Engineer: The target is a bacterial heme NO-binding domain-containing protein: MKGIIFTEFLNFVSELYGEDTVDDMLEESALASGGAYTSVGSYPHEEFHSLCQALEHQTQTPVRRILHDFGIRLSVTFVQKYAAFFCRCSHYFDFIESIEDYIHKEVRKLYPDAELPSFKICERTTERLVVEYTSPRRLCALAEGLFEGTALYFDKKVLVQSETCRSEDKTVRFTIDLI

The starting design is a 94-residue minibinder: GSSEESEETSEEFEELFEEFEELLKDVGGPDFNRDDIYEKMRKLMPFNDEKAMARASAVIEKLINSPDANEEAREKLRDLLAIIEAAELMYELN

Folding the sequences together gives this model.
């Protein structure tokens, strides 16, 4: 898991709960890294899980809610950092569809051996998009927050729901409804 | 030892990056081929993929903002930048 996820998570916790909670979370987690993350580093996803469990204990907030709110917060960072990517489309559902139809094809020319996650569109109406996401790593609540937060960039409010479709290949079905 | 290997690697990276920059200057020309850009970027990444991507993005942004670029060149550069940024985002989420 990339270090930017960890550094942004610590910032998120500091902003929402304060520095004392960051310190308490790090102390409880007993991490091999010692909590000294850099955005360019790579760290075990088990450390991220441990941070989430410690924060749940410290705040009495379920991990699912923590991840959802973090996904919304992280979306703000990504929209700012990757503005050219997000500005490519004017409509949110067109943006999501372009990921599989165009973006993945061009990224694969850049990284021919990259194992890009499947991002298959299963249904689209004027008010609903259904996407099947296949990846070796799944953080469904985080992904729900990322969908919700990035939709706000396109001036869309959405309800996002996820379900596991095929546990063998780690496929998750996201239903995105305009509200 | 490591200083000699590091010095040689840095020189090779800078030479490849200069070639990449030269290709980008032709973006508005009739012979521009985005696949050549991808080939150069693939050669840069084994040295330091984060450094290569960040510098490539910075150079492209500079060219987009150049008063010398026409709108067709800017559109091609914006699309290229969008693809690079998407690749970086996908890498960070994996």
């Amino acid at each position: 898991m990339k270090g930017i996820i960890f550094t942004e998570f610590l910032n998120f916790v500091s902003e929402l709960y304060g520095e004392d909670t960051v310190d308490d979370m790090l102390e409880e987690s007993a991490l091999a890294s010692g909590g000294a993350y850099t955005s360019v580093g790579s760290y075990p996803h088990e450390e991220f899980h441990s941070l989430c469990q410690a924060l749940e204990h410290q705040t009495q907030t379920p991990v699912r809610r923590i991840l959802h709110d973090f996904g919304i917060r992280l979306s703000v960072t990504f929209v700012q950092k990757y503005a050219a990517f997000f500005c490519r489309c004017s409509h949110y559902f067109d943006f999501i569809e372009s990921i599989e139809d165009y973006i993945h094809k061009e990224v694969r020319k850049l990284y021919p051996d990259a194992e890009l996650p499947s991002f298959k569109i299963c249904e689209r109406t004027t008010e609903r998009l259904v996407v099947e996401y296949t990846s070796p790593r799944r953080l469904c609540a985080l992904a729900e927050g990322l969908f919700e937060g990035t939709a706000l960039y396109f001036d869309k409010k959405v309800l996002v729901q996820s379900e596991t479709c095929r546990s063998e290949d780690k496929t998750v079905r996201f239903t995105i409804d305009l509200i | 030892g490591s200083s000699e290997e590091s010095e040689e690697t840095s020189e090779e990276f800078e030479e490849l990056f200069e070639e990449f920059e030269e290709l980008l200057k032709d973006v508005g020309g009739p012979d521009f081929n985005r696949d050549d850009i991808y080939e150069k970027m693939r050669k840069l990444m084994p040295f330091n993929d984060e450094k290569a991507m960040a510098r490539a993005s910075a150079v492209i942004e500079k060219l987009i903002n150049s008063p010398d670029a026409n709108e067709e060149a800017r559109e091609k550069l914006r699309d290229l930048l969008a693809i690079i940024e998407a690749a970086e985002l996908m890498y960070e989420l994996n």

Where do they meet?

Analyst: Binder helix 4 lies along the target's F78, Y82, F85 and Y102, while helix 2 meets its E106, K109 and L110. Every structure and binding outcome here is computed, not measured. Changes are always in the binder, and the residues they touch are the target's. Each mutant is compared with the baseline, the best design so far.

Engineer: Binder Y38 hydrogen-bonds to target E106, E92 pairs with K81, and L93 touches F78. Would binding suffer with Y38K, E92Y and L93I?

Analyst: Yes, it is predicted to suffer. K38 forms a salt bridge with E106, but Y92 gives up the one with K81 and I93 leaves F78. Those losses may outweigh the gain.

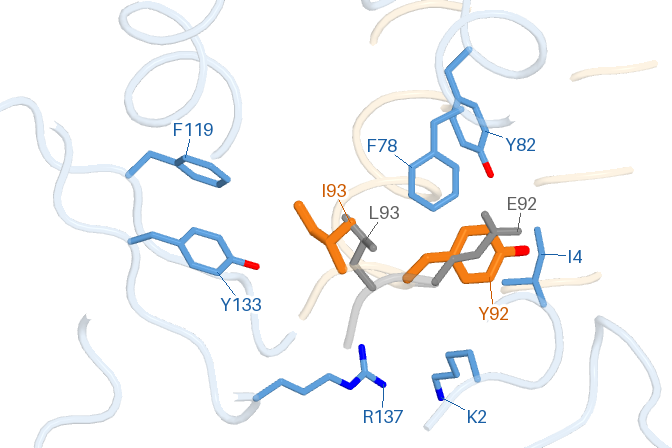
E92Y and L93I near target I4, F78 and Y82, with old side chains gray, new ones orange and target residues blue. Dashes in these pictures mark polar contacts in a single prediction; the description keeps to bonds found in a majority of the models.

Engineer: R34 bonds to target Y102 and E106, E50 grazes V40, and A86 rests on F85. Is the binder worse after R34E, E50Q and A86L?

Analyst: Yes, far worse in the prediction. E34 loses both bonds, L86 reaches Y82 and I103, and the binder shifts. Charge reversal near acidic E106 and added bulk at 86 are both plausible causes.

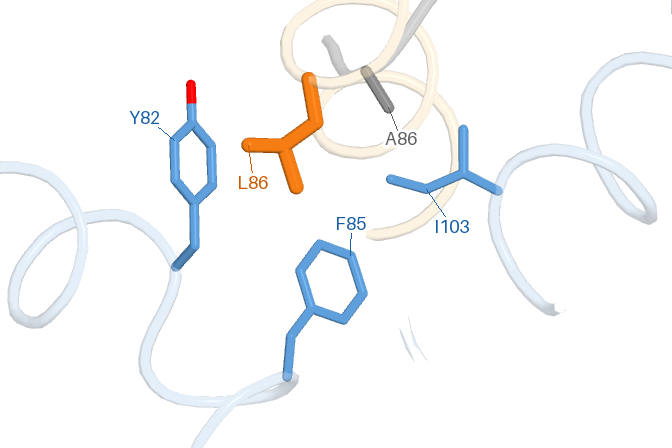
A86L with target Y82, F85 and I103.

Engineer: L81 touches target A84, A82 touches R88, and L93 touches F78. Weaker or stronger with L81Q, A82F and L93F?

Analyst: Much weaker, as modelled. F93 reaches I5, L74 and L142, but Q81 makes no lasting contact. F82 lies against F85 and I103, perhaps displacing binder D79, which loses Y102.

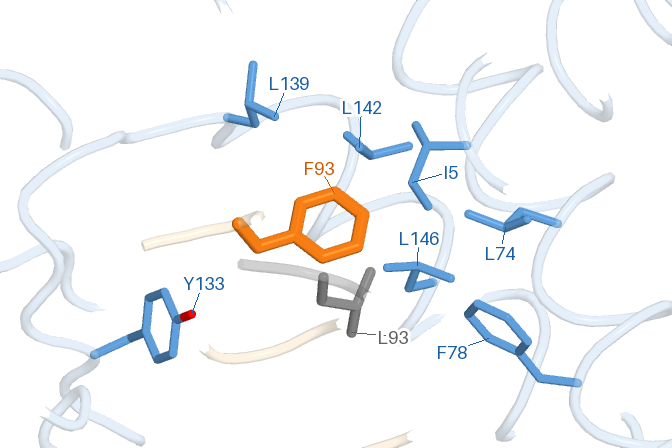
L93F with target I5, L74, F78 and L142.

Engineer: E88 and E92 both touch target Y82, and L93 is still on F78. What follows from E88H, E92Q and L93F?

Analyst: Improvement, by prediction, so all three enter the baseline. H88 stays on Y82. Q92 keeps a hydrogen bond to Y82 and adds a backbone bond with K2. F93 nestles among I5, L74, F78, L139 and L142. Filling that hydrophobic pocket probably helps, though the credit cannot be divided.

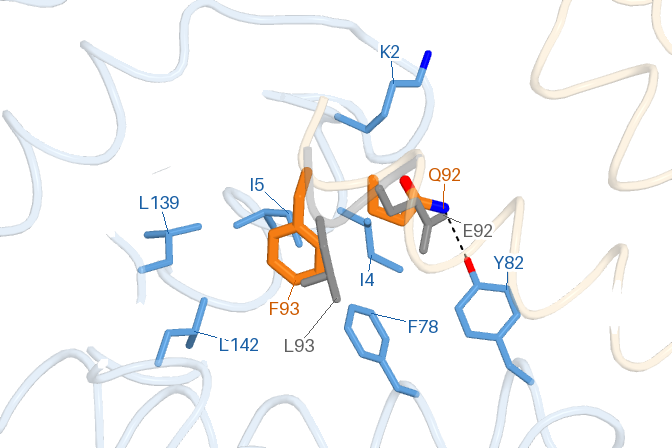
E92Q and L93F with target K2, I5, F78 and Y82.

Engineer: R34 holds target Y102 and E106, D49 now pairs with K2, and I83 lies against Y102 and E106. Do R34E, D49F and I83V strengthen binding?

Analyst: No, predicted binding weakens sharply. E34 again finds no partner, F49 loses the salt bridge, and the shorter V83 misses Y102. Loosening the hold on Y102 and E106 is a likely cause.

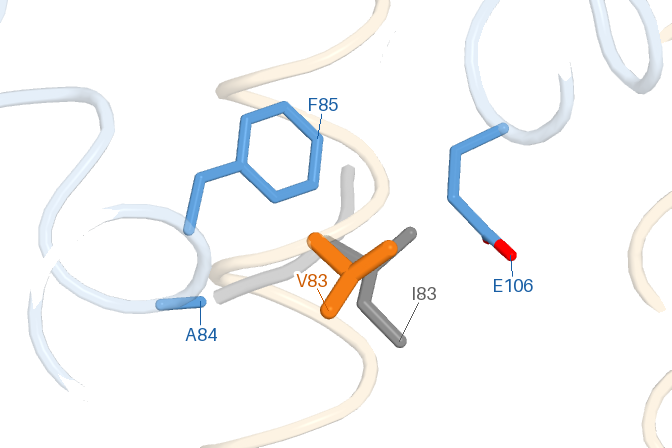
I83V with target A84, F85 and E106.

Engineer: Y38 touches target E106, K109 and L110, I83 touches Y102 and E106, and Q92 bonds to K2 and Y82. How does the mutant with Y38D, I83L and Q92N fare?

Analyst: Far worse, in the model. L83 extends its contacts, but D38 keeps only L110, and the shorter N92 loses K2 and I5. An acid likely makes a poor neighbour for E106.

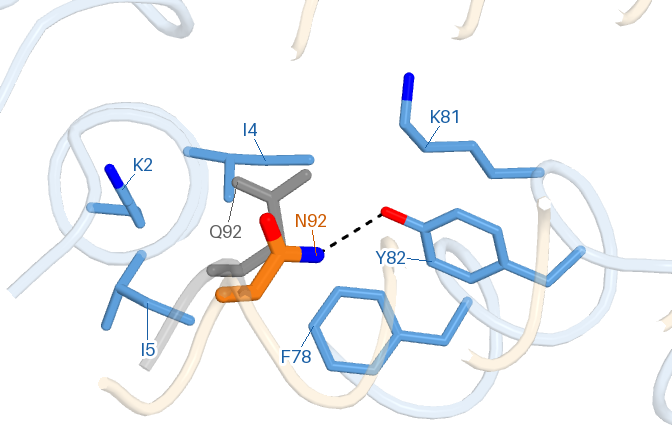
Q92N with target K2, I4, I5 and Y82.

Engineer: E85 hydrogen-bonds to the target backbone at A83, A84 and F85. H88 touches Y82, and L89 sits among F78, Y82, F85 and F86. Would E85K, H88F and L89R hurt?

Analyst: Yes, heavily, the prediction says. The binder shifts, K85 and F88 make only glancing contact, and R89 moves to K2. Lysine cannot accept those backbone hydrogen bonds, and charged arginine probably suits the aromatic cluster poorly.

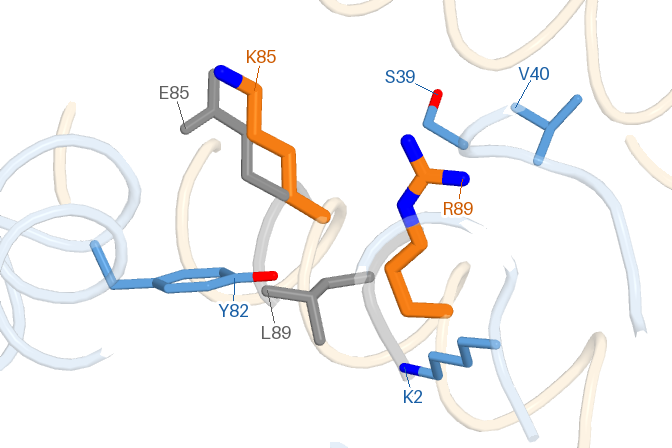
L89R and E85K with target K2, V40 and Y82.

Engineer: M45 touches target Y111, D49 pairs with K2, and L89 occupies that cluster. Is the binder worse with M45F, D49Q and L89A?

Analyst: Yes, it is expected to bind far worse. F45 and Q49 both touch Y111, but A89 merely brushes Y82. Alanine seems too small to fill the cluster.

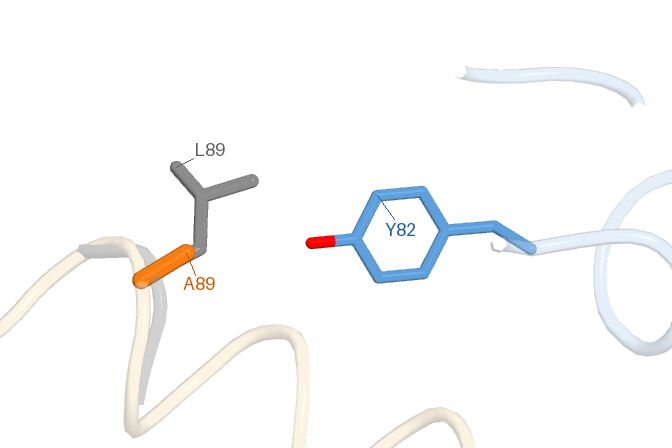
L89A with target Y82.

Engineer: D35 grazes target K109, Q92 bonds to K2 and Y82, and F93 fills its pocket. Weaker or stronger with D35E, Q92R and F93Y?

Analyst: Weaker, as computed. E35 gains a salt bridge with K109, but the binder shifts, R92 sits near the like-charged K2, and Y93 leaves the pocket for R137. Burying a hydroxyl there may be costly.

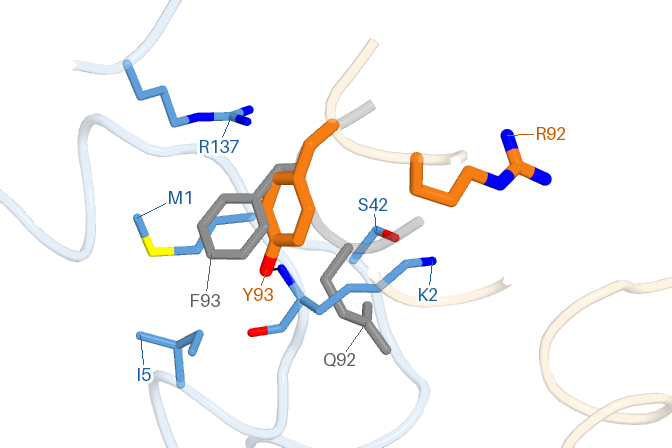
F93Y and Q92R with target K2, I5 and R137.

Engineer: R34 bonds to target Y102 and E106, M41 touches L110, and F93 is in the pocket. What is the verdict on R34N, M41V and F93M?

Analyst: Decline, by prediction. V41 keeps L110, but N34 loses both bonds and M93 retains only F78. Arginine's reach and charge, and phenylalanine's broad ring, may both be missed.

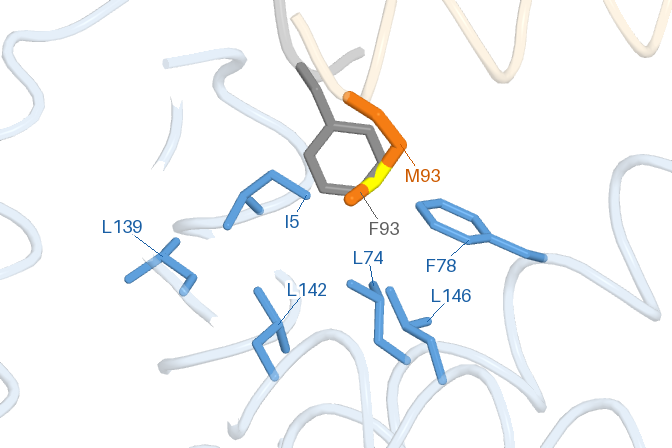
F93M with target I5, L74, F78 and L142.

Engineer: D49 pairs with target K2, E50 touches V40, and A86 rests on F85. Do D49Q, E50V and A86T bring stronger binding?

Analyst: No, predicted binding weakens greatly. The model cannot place this mutant reliably, so contacts offer no explanation.

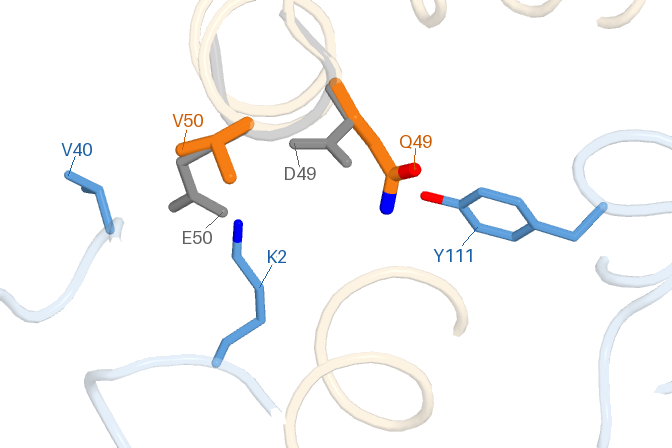
E50V and D49Q with target K2, V40 and Y111.

Engineer: A86 rests on target F85, Y91 touches K2 and Y111, and F93 fills the pocket. How do A86V, Y91K and F93Y fare?

Analyst: Worse, as modelled. V86 adds Y82 and K91 keeps only Y111. Y93 has no stable contact, again suggesting that the pocket disfavors a hydroxyl.

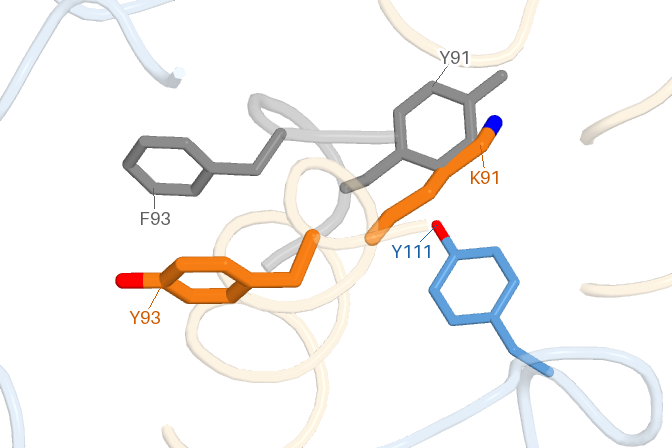
F93Y and Y91K with target Y111.

Engineer: Y38 hydrogen-bonds to target E106, L81 touches A84, and A82 touches R88. Would binding suffer with Y38K, L81F and A82L?

Analyst: Yes, a large loss is predicted. No dependable binding arrangement emerges, leaving the cause open, though Y38K and bulk at 82 each appeared in an earlier weaker mutant.

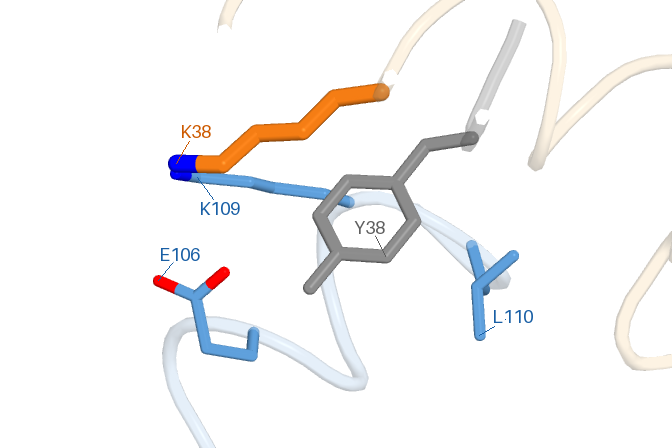
Y38K with target E106, K109 and L110.

Engineer: P46 has no regular target contact, D49 pairs with K2, and N94 makes a backbone bond with M1. Is the binder worse after P46A, D49K and N94Q?

Analyst: No, it is predicted to bind better, and all three join the baseline. A46 stays clear of the target, and K49 trades K2 for Y111. Q94 keeps M1, touches Y111 and A114, and hydrogen-bonds with E115 and R137. Glutamine's extra reach may help, as might removing a proline from a helix.

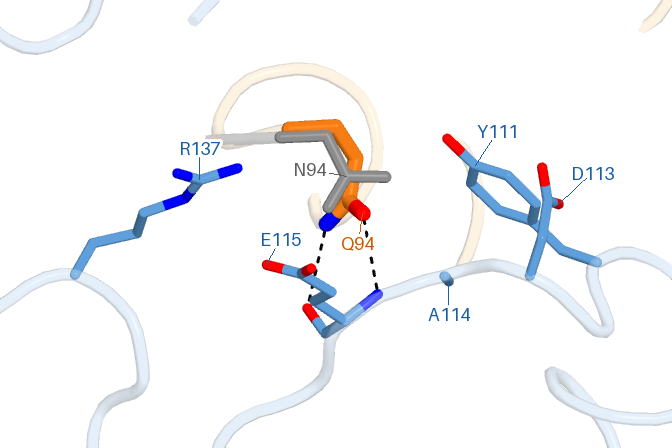
N94Q with target Y111, A114, E115 and R137.

Engineer: S57 sits off the interface, A82 touches target R88, and L89 occupies the aromatic cluster. Weaker or stronger with S57G, A82V and L89I?

Analyst: Neither: predicted binding is about equal, and the baseline stays. I89 keeps the same aromatic partners, so a similar hydrophobic residue apparently serves. V82 adds A84 and F85, perhaps offsetting binder D79's loss of R88 and Y102.

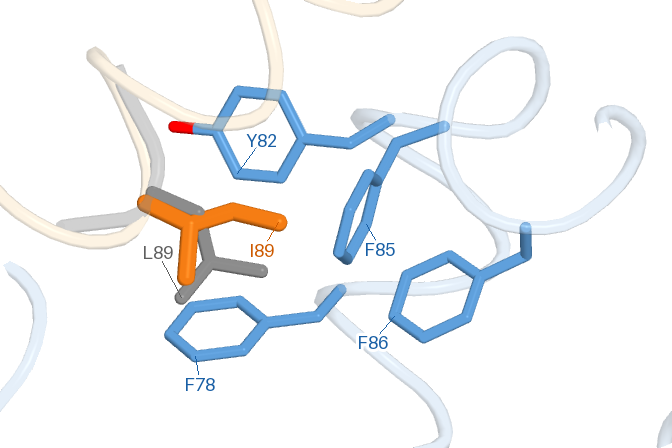
L89I with target F78, Y82, F85 and F86.

Engineer: E15 is off the interface, M45 touches target Y111, and F93 now touches I5, L74 and F78. What comes of E15R, M45L and F93L?

Analyst: Decline, in the model. R15 stays clear and L45 keeps Y111, but L93 reaches only F78. Leucine probably underfills the pocket.

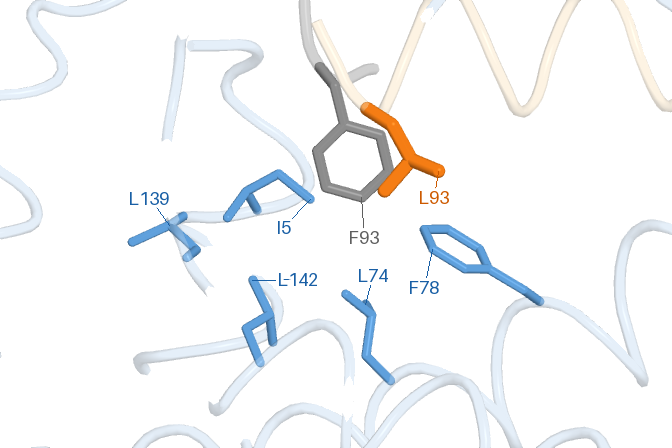
F93L with target I5, L74 and F78.

Engineer: M41 touches target L110, A86 rests on F85, and Q92 bonds to K2 and Y82. Do M41L, A86I and Q92S strengthen binding?

Analyst: No, a steep weakening is predicted. L41 keeps L110, but I86 spreads onto Y82 and I103, S92 loses its bonds, and the binder shifts. Serine may be too short and isoleucine too bulky.

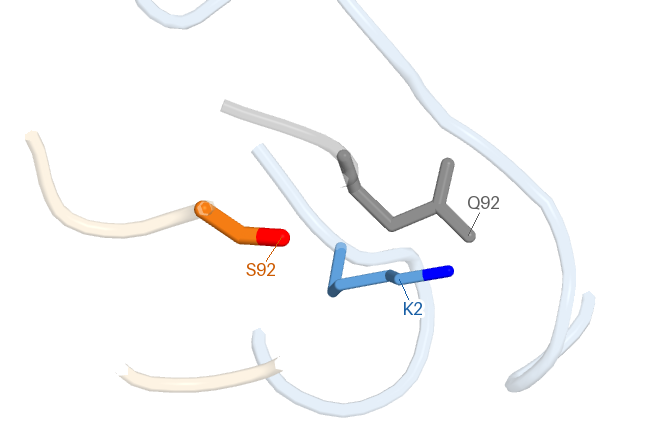
Q92S with target K2.

Engineer: A82 touches target R88, I83 lies against Y102 and E106, and Y91 touches K2 and Y111. How do A82Y, I83E and Y91W fare?

Analyst: Far worse, by prediction. W91 keeps its partners and Y82 of the binder adds F85 and Y102. But E83 puts a negative charge beside target E106, and binder R34 and Y38 both lose their bonds to it. Repulsion and crowding could each contribute.

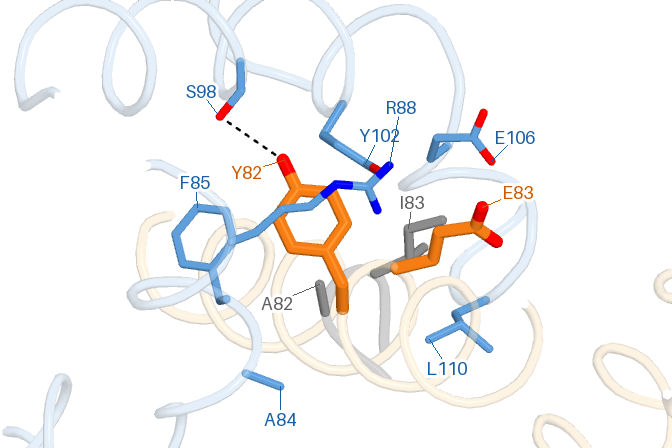
A82Y and I83E with target R88, Y102 and E106.

Engineer: Which design comes out best?

Analyst: The one carrying P46A, D49K, E88H, E92Q, L93F and N94Q. Its modelled interface is confident, and it is predicted to bind better than the start: GSSEESEETSEEFEELFEEFEELLKDVGGPDFNRDDIYEKMRKLMAFNKEKAMARASAVIEKLINSPDANEEAREKLRDLLAIIEAAHLMYQFQ

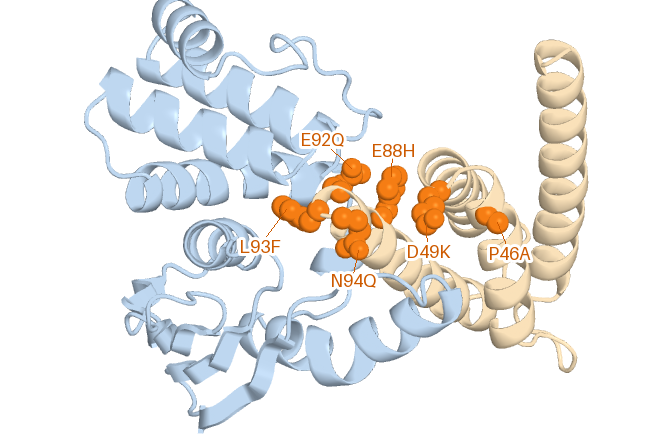
The final complex, with the target pale blue, the binder pale orange and side chains that differ from the start as orange spheres.

Engineer: What does this target want from a binder?

Analyst: The changes came in groups, so each preference is an inference. The predictions favor hydrophobic anchors on helix 4: phenylalanine at 93 for the pocket by target I5, L74 and F78, and leucine or isoleucine at 89 for the aromatic cluster. They favor polar support around those anchors, with glutamate at 85 accepting backbone hydrogen bonds and glutamine at 92 and 94. Around target Y102 and E106, they favor keeping binder R34, Y38 and I83.

Small residues look safest at 82 and 86: alanine at both, or possibly valine at 82. The predictions argue against acids at 34, 38 or 83, lysine at 85, arginine or alanine at 89, shorter or positive side chains at 92, and tyrosine at 93.